# Side chains at an antibody interface with dynein light chain roadblock

Target, dynein light chain roadblock: GTFPAEVEETLKRLQSQKGVQGIIVVNTEGIPIKSTMDNPTTTQYANLMHNFILKARSTVREIDPQNDLTFLRIRSKKNEIMVAPDKDYFLIVIQNPTE

Starting antibody Fv, with heavy (H:) and light (L:) chains each numbered sequentially: VH: QVQLVQSGAEVKKPGASVKVSCKAFGYTFTSGSIHWVRQAPGQGLEWVGWIIIKLGFIRYAQKFQGRVTMTRDTSISTAYMELSRLRSDDTAVYYCARDISKDLADYMDYWGQGTMVTVSS VL: DIQMTQSPSSVSASVGDRVTIACQASQSIGNYLNWYQQRPGKAPQLLIYKASTLHSGVPSRFSGSGSGTDFTLTINSLQPEDFATYYCQQIFSKSYTFGGGTKLEIK

A model of the two together, with the target as the first chain:
């Protein structure tokens, strides 16, 4: 798929999986289809991020109906969560905050 | 027709490494994952890990962490499993298997023919 | 790792019999359990995924049930081709583990 340049750079680093806490592939309906984490953790992240993505997407569209969300990044004390859509799925990456 | 064709049998000495290949036919290789499963002679099945073909991300069984590397080359629709620091108890048939699950079912619907790896001194 | 215990380790039965194979997980795994069949000298084949969903092309005499820790595979009206070893596998945790297998033999 095609991602913004920042996401593409991150994906290249993630091939080594250095600094990666988890990676989840979620289909367009919000159902996780692959994960590097156990199922309870995967389901929790997928459900929470799906709800968050839906709200973020609607917010972007309410501000400008000709716009659409391309990726979302949430940085916290212990990690960074990045969500990037692709035509076939959403990619959720949980990584160390230094990236 | 979906088919996974694996490389031929290997005989190795303890301490060596082995790299088994698995070439995919009859489906979009990047649409799924490949699992690796081994079976020692007369024994049950043991999951080694998987690789997401499109993205290259992996998960290994804890037992194999640090000794196994799974890769793929999408240009030739081929997945690889390399196992290092071989021991006699690594003697087994190694299978690759396709996973195109639409959820976390992680089922293996088509399997390769298996590759016998024999580790002997 | 989650341990998967299959019972019995072997069973002897006749064509036409009904056979039940049990699989028990060391902790709850929801419905994240798949069943495989392996005929002698062959690669395994998928029978059932997510505890009870029959894979395409698998005969309806096969069924799976259970959730949590206790699962069963049932074969109604055994056929000659069903004499094989059967494995359950949990796909709930980080390391997917198989049961030890149940060998189904001709009586």
């Amino acid at each position: 798929g095609t991602f913004p340049a920042e996401v593409e750079e991150t994906l290249k680093r993630l091939q080594s999986q250095k600094g990666v806490q988890g990676i989840i592939v979620v289909n367009t309906e919000g159902i996780p289809i692959k994960s590097t984490m156990d199922n309870p953790t995967t389901t929790q992240y997928a459900n929470l991020m799906h709800n968050f993505i839906l709200k973020a997407r609607s917010t972007v569209r309410e501000i400008d109906p000709q716009n659409d969300l391309t990726f979302l990044r949430i940085r916290s004390k212990k990690n960074e969560i990045m969500v990037a859509p692709d035509k076939d799925y959403f990619l959720i990456v949980i990584q160390n905050p230094t990236e | 027709q979906v088919q996974l064709v694996q490389s031929g049998a290997e005989v190795k000495k303890p301490g060596a490494s082995v790299k088994v290949s698995c070439k995919a036919f009859g489906y979009t290789f990047t649409s799924g994952s490949i699992h690796w499963v081994r079976q020692a002679p007369g024994q049950g099945l043991e999951w080694v890990g998987w690789i997401i073909i499109k993205l290259g991300f992996i998960r290994y069984a804890q037992k194999f962490q640090g000794r196994v590397t799974m890769t793929r080359d999408t240009s030739i629709s081929t997945a690889y499993m390399e196992l290092s620091r071989l021991r006699s108890d690594d003697t087994a048939v190694y299978y690759c298997a396709r996973d195109i699950s639409k959820d976390l079912a992680d089922y293996m619907d088509y399997w390769g023919q298996g590759t016998m790896v024999t580790v002997s001194s | 790792d989650i341990q998967m215990t299959q019972s019995p380790s072997s069973v002897s039965a006749s064509v036409g019999d009904r056979v039940t194979i049990a699989c028990q997980a060391s902790q709850s795994i929801g419905n994240y359990l798949n069943w495989y069949q392996q005929r002698p000298g062959k690669a395994p084949q998928l029978l059932i995924y997510k505890a009870s969903t029959l894979h395409s092309g698998v005969p309806s005499r096969f069924s799976g049930s259970g959730s949590g820790t206790d699962f069963t595979l049932t074969i109604n009206s055994l056929q000659p081709e069903d004499f094989a070893t059967y494995y359950c596998q949990q796909i709930f945790s980080k390391s997917y583990t198989f049961g030890g297998g149940t060998k189904l033999e001709i009586k």

All structures and effects on binding described here were predicted by computation, and none was measured.

## The second and third heavy-chain loops

The first design put glutamate in place of H:Lys54 and valine in place of H:Leu104. The lysine had rested against target Tyr89, and the leucine against target Pro32, Ile33 and Lys34. Predicted affinity was lower, so the starting sequence remained the working design, the base for further edits. The variant could not be placed reliably on the target, leaving it unclear whether the reversed charge or the shorter side chain was responsible.

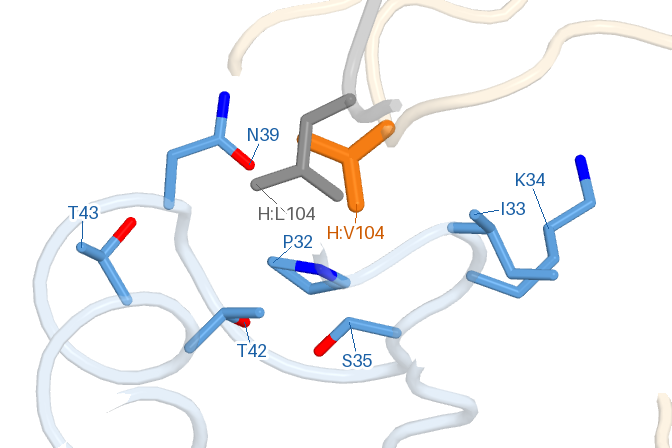
Valine in place of H:Leu104, with the old side chain gray, the new one orange and target residues, including Pro32, Ile33 and Lys34, blue. Here and below, any dashes link polar atoms that lie close in one sampled model; some don't hold up in repeat predictions, and the text doesn't count them.

Serine was then tried in place of H:Asp103, which had only grazed target Ile31, Pro32 and Ile33. Computed binding was about the same, and the edit was not kept. Serine grazed the same residues, while H:Leu104 lost its packing with target Ile33. The negative charge at H:103 apparently contributed little.

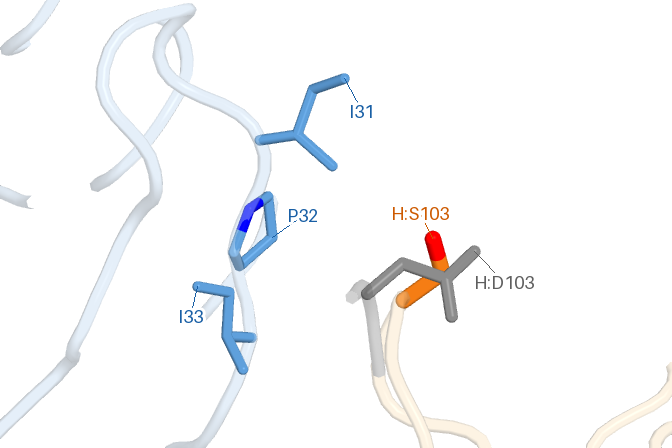
Serine in place of H:Asp103, beside target Ile31, Pro32 and Ile33.

## The surface around target Ile23

Another design combined tryptophan in place of H:Phe57 with glutamine in place of L:Tyr32. The phenylalanine had lain against target Leu14 and Ile23, and the tyrosine against target Asn39. Computed binding went down sharply, and both edits were dropped. No dependable model of the complex emerged. Tryptophan may have been too bulky, or the light chain may have missed its tyrosine.

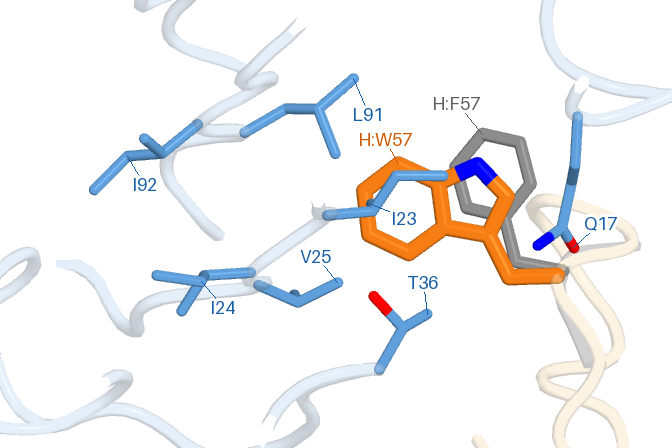
Tryptophan in place of H:Phe57, laid onto the working design's pose near target Gln17, Ile23 and Val25.

Histidine in place of H:Phe57 changed the same contact with target Leu14 and Ile23, this time alone. Predicted affinity held level, and phenylalanine stayed. Histidine made a hydrogen bond to the backbone of target Leu14 and met target Gln17, Ile23 and Thr36, while contacts elsewhere were both gained and lost. The new polar interaction may have offset the loss of a more hydrophobic ring.

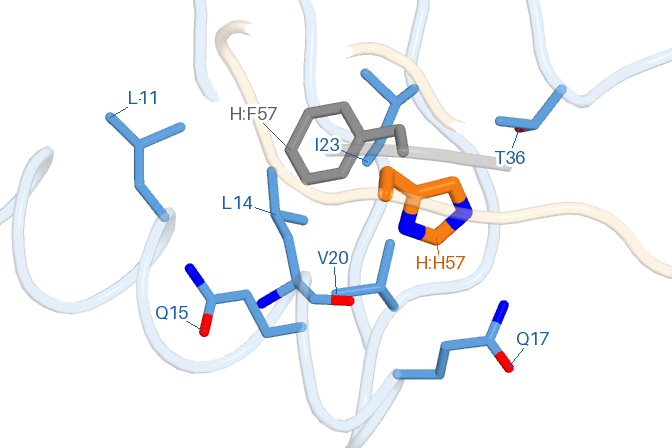
Histidine in place of H:Phe57, among target Leu14, Gln17, Ile23 and Thr36.

## The target stretch from Pro32 to Pro40

Threonine in place of H:Arg59 came with tyrosine in place of H:Asp106. The arginine had hydrogen-bonded to the backbone of target Ser35 and Met37, and the aspartate had formed a salt bridge with target Lys34. Computed binding hardly moved, and neither edit was adopted. Threonine only brushed target Thr36, but tyrosine lay along target Lys34 and hydrogen-bonded to the backbone of target Ser35. Lysine has a long hydrocarbon stem that a ring can cover, so the new contacts may have compensated for the old.

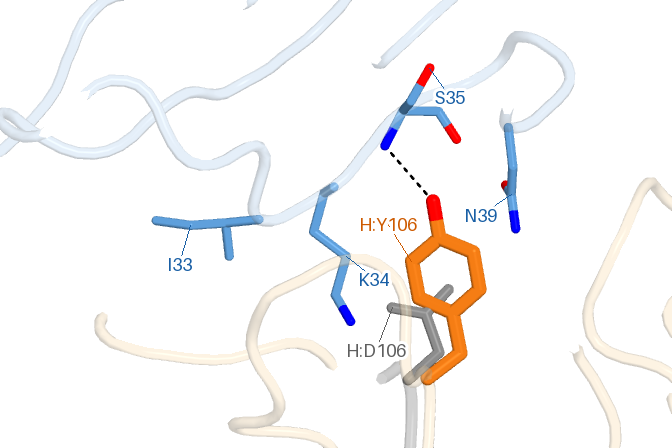
Tyrosine in place of H:Asp106, near target Lys34 and Ser35.

Next came phenylalanine in place of H:Leu104 and methionine in place of L:Phe92. The leucine had covered target Pro32 through Lys34, while L:Phe92 had touched target Asn39 and Pro40 and shared a backbone hydrogen bond with the former. Predicted affinity was far lower, and the pair was discarded. The bound arrangement was too uncertain to read. A rigid ring at H:104 might have crowded the target, although the methionine could also have been the cause.

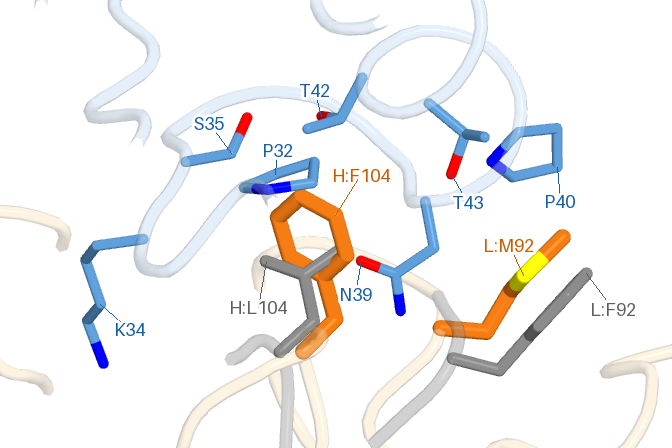
Phenylalanine in place of H:Leu104 and methionine in place of L:Phe92, with target Pro32, Lys34, Asn39 and Pro40.

A further design placed isoleucine in place of H:Leu104, again over target Pro32 through Lys34, and valine in place of L:Ile29, which had no consistent target contact. Predicted affinity was essentially unchanged, so the working design stood. Isoleucine kept the packing, reached target Asn39 and Thr42, and made a backbone hydrogen bond with target Pro32. The valine stayed out of contact. Losses elsewhere, including the hold of H:Ile58 on target Gln17, may have cancelled any gain.

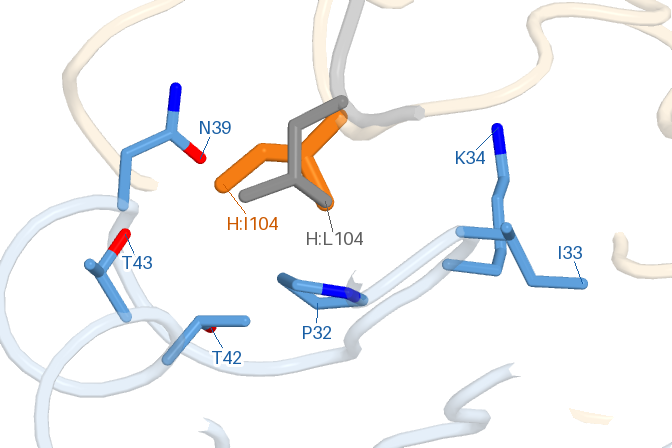
Isoleucine in place of H:Leu104, with target Pro32, Lys34, Asn39 and Thr42.

## The heavy-chain loops across the target's strands

Glutamine in place of H:His35 was paired with leucine in place of H:Phe57. The histidine had scarcely reached target Lys34, and the phenylalanine had sat on target Leu14 and Ile23. Computed binding went up by a large margin, and both edits entered the working design.

Each new residue touched what its predecessor had, and the differences lay elsewhere. H:Lys54 gained a salt bridge to target Asp88, H:Lys102 met target Ile33, and H:Asp103 met target Ile31. H:Trp50 left target Thr36, and H:Ile58 left target Gln17. A smaller hydrophobic residue at H:57 may have let the loops settle differently, but neither edit was tested alone.

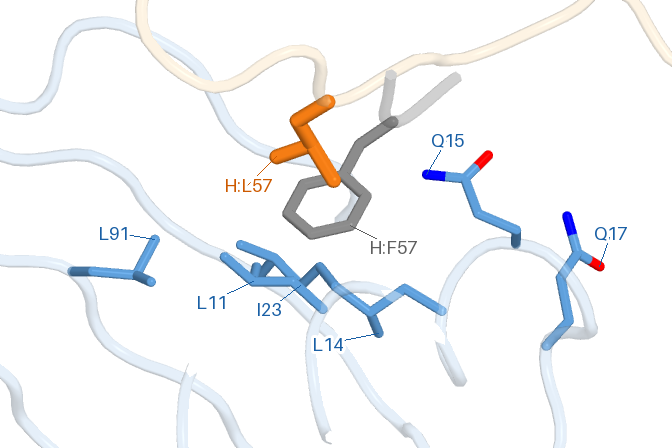
Leucine in place of H:Phe57, near target Leu11, Leu14, Gln15 and Ile23.

On this background, glutamate in place of H:Lys54 and valine in place of H:Leu104 were tried again. The lysine now formed salt bridges with target Asp86 and Asp88 and touched target Tyr89, while the leucine contacted target Pro32, Asn39 and Thr42. The result was a much lower predicted affinity, and the pair was set aside. Glutamate hydrogen-bonded to target Tyr89, but the salt bridges were gone, as were contacts from H:Lys102 and H:Asp103. Valine lay against target Pro32 through Lys34 and Asn39, with a backbone hydrogen bond to target Pro32. Since the valine remained well engaged, a negative charge facing two aspartates was the likelier cause.

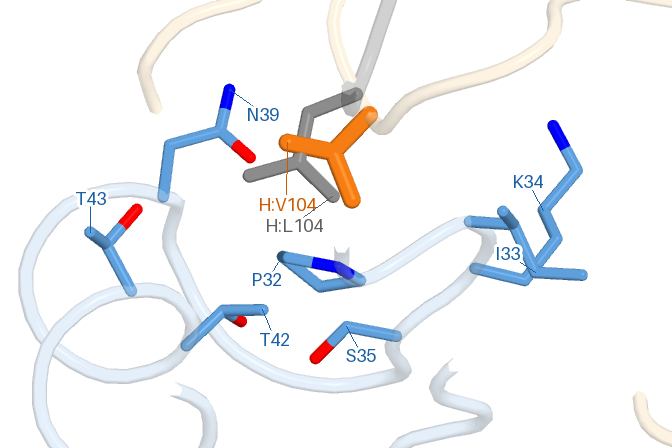
Valine in place of H:Leu104, beside target Pro32, Ile33, Lys34 and Asn39.

Valine in place of H:Leu104 was next combined with leucine in place of H:Ile52. The old residue at H:104 had touched target Pro32, Asn39 and Thr42, and the isoleucine target Lys34. Predicted affinity was higher, and this became the working design.

H:Leu52 still met target Lys34, and valine made the same contacts as in the previous design. H:Leu55 gained packing with target Leu11 and Val25, and H:Lys54 reached target Phe3 while giving up its bridge to target Asp86. Contacts with target Leu14 from H:Leu57 and with target Ile33 from H:Lys102 also lapsed. Better hydrophobic packing overall may explain the gain, which belonged to the pair of edits. The result also pointed further toward glutamate as the source of the earlier losses.

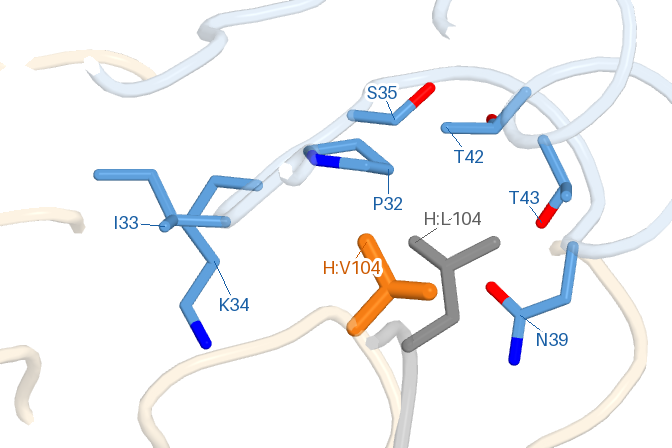
Valine in place of H:Leu104, with target Pro32 through Ser35 and Asn39.

## The light chain and the third heavy-chain loop

One design carried leucine in place of L:Tyr32 and isoleucine in place of L:Phe92. The tyrosine had leaned on target Asn39, and the phenylalanine had touched target Pro40 while bonding to target Asn39 backbone to backbone. Computed binding stayed about where it was, and the edits were not retained. Both replacements reproduced those contacts, and H:Val104 traded packing with target Lys34 for a backbone hydrogen bond to target Asn39. Aromatic rings did not seem essential at these two positions.

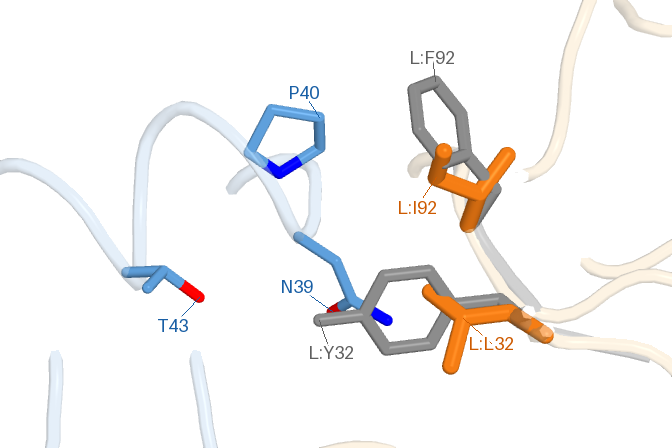
Leucine in place of L:Tyr32 and isoleucine in place of L:Phe92, near target Asn39, Pro40 and Thr43.

Glycine in place of H:Lys102 was accompanied by phenylalanine in place of L:Ser93. Both old residues had made only glancing contact, the lysine with target Ile31 through Ile33 and the serine with target Asp38. Computed binding went down, leaving the working design as it was. Glycine still skimmed target Ile31 and Ile33, phenylalanine pressed against target Asp38, and H:Lys54 lost target Phe3. Glycine may have loosened the loop, or the ring may have shielded a charged group from water.

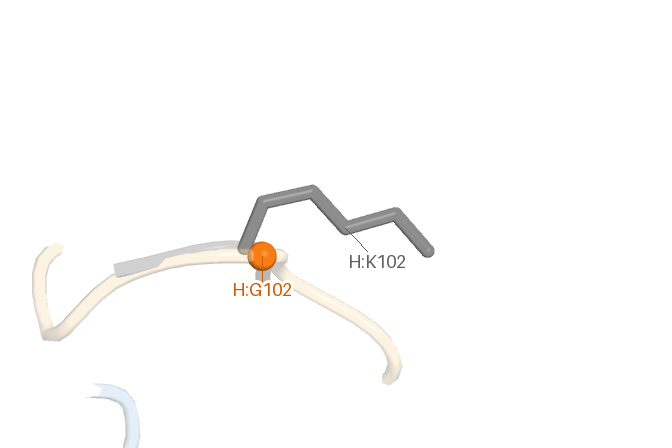
Glycine in place of H:Lys102, with no target residue near enough to be drawn.

Isoleucine was then put in place of H:Asp103, which lay at the fringe of target Ile31, Pro32 and Ile33. Predicted affinity came out far lower, and aspartate was kept. No trustworthy pose was obtained, and the aspartate's light contacts did not explain so large a loss. Serine had been tolerated here on the starting background, so a branched hydrophobic side chain perhaps disturbed the loop where a small polar one did not.

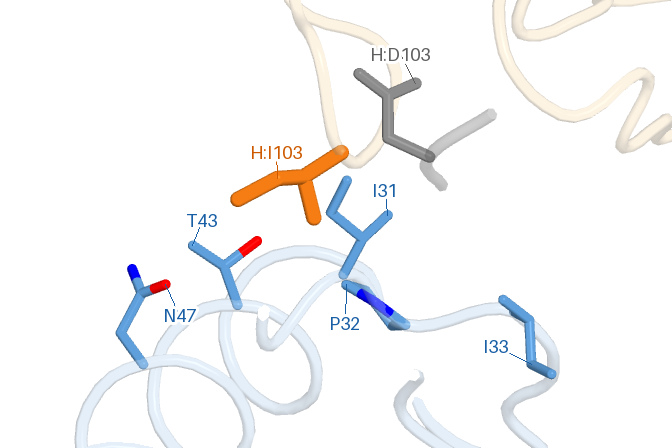
Isoleucine in place of H:Asp103, near target Ile31, Pro32 and Ile33.

Another single edit was serine in place of L:Phe92, whose ring had touched target Pro40 and whose backbone had bonded to that of target Asn39. Computed binding went up, and serine joined the working design. The backbone bond survived without the ring's packing. L:Tyr32 gained a hydrogen bond to target Thr43, and target Lys34 gained a contact from H:Leu57 while losing one from H:Val104. Position L:92 apparently worked mainly through its backbone, and a small side chain may have let its neighbours fit better.

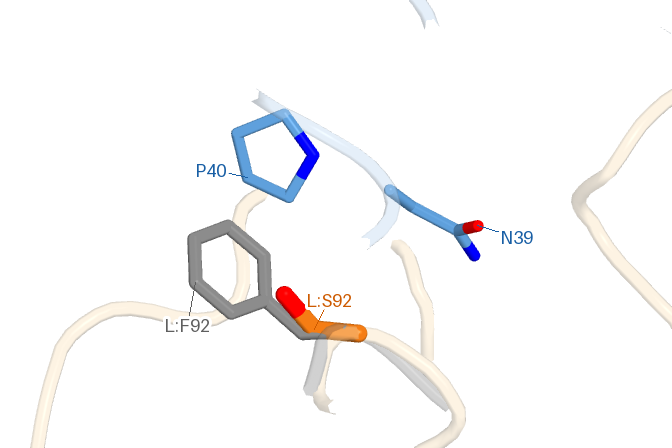
Serine in place of L:Phe92, beside target Asn39 and Pro40.

## The helix at target Gln15

Threonine was tried in place of H:Ile58, whose backbone had hydrogen-bonded to target Gln15. There was no appreciable change in predicted affinity, so isoleucine stayed. Threonine kept that bond and added one from its side chain to the same glutamine, while H:Leu57 lost target Lys34. A new hydrogen bond often merely replaces one with water, which may be why this one brought no gain.

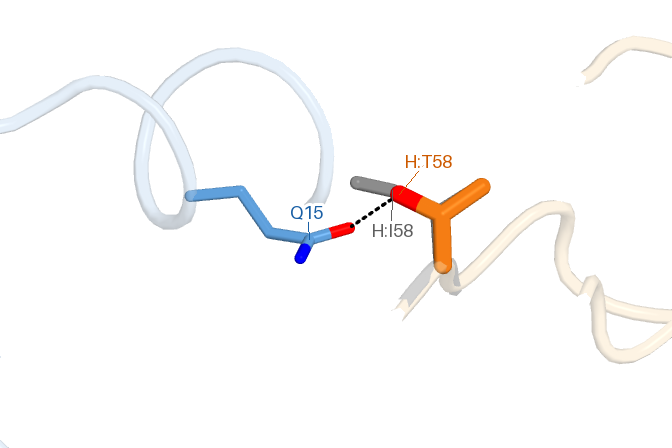
Threonine in place of H:Ile58, beside target Gln15.

## The whole interface

The best design of the series differed from the start by H:Gln35, H:Leu52, H:Leu57, H:Val104 and L:Ser92. Its predicted affinity was far higher than the start's, and its interface was modelled with confidence.

Its sequence: VH: QVQLVQSGAEVKKPGASVKVSCKAFGYTFTSGSIQWVRQAPGQGLEWVGWILIKLGLIRYAQKFQGRVTMTRDTSISTAYMELSRLRSDDTAVYYCARDISKDVADYMDYWGQGTMVTVSS VL: DIQMTQSPSSVSASVGDRVTIACQASQSIGNYLNWYQQRPGKAPQLLIYKASTLHSGVPSRFSGSGSGTDFTLTINSLQPEDFATYYCQQISSKSYTFGGGTKLEIK

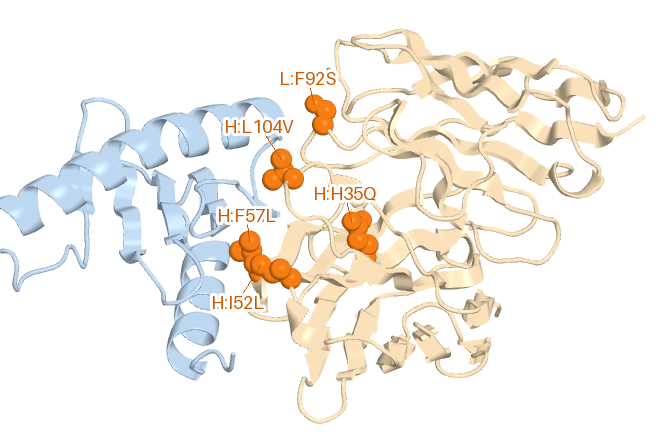
The whole complex, with the target pale blue, the binder pale orange and side chains that differ from the start as orange spheres.

The predictions favored a binder with medium-sized hydrophobic side chains in the second heavy-chain loop. Leucines at H:52, H:55 and H:57 together covered target Phe3, Leu11, Ile23 and Val25, and leucine at H:57 was favored jointly with glutamine at H:35. Complementary charges flanked this packing: H:Lys54 faced target Asp88, framework H:Arg72 faced target Glu8, and H:Asp99 and H:Asp106 faced target Lys34, although tyrosine at H:106 was tolerated in one pair. H:Trp50 and H:Arg59 held the target around Ser35.

Around target Pro32 and Asn39, the predictions favored backbone hydrogen bonds from H:104, L:91 and L:92, with an aliphatic residue at H:104 and small polar ones at H:103 and L:92. They argued most directly against isoleucine at H:103 and, by inference, against a negative charge at H:54. Tryptophan at H:57, phenylalanine at H:104 or L:93, glycine at H:102, glutamine at L:32 and methionine at L:92 also warranted caution, though each was seen only within a pair that lowered computed binding.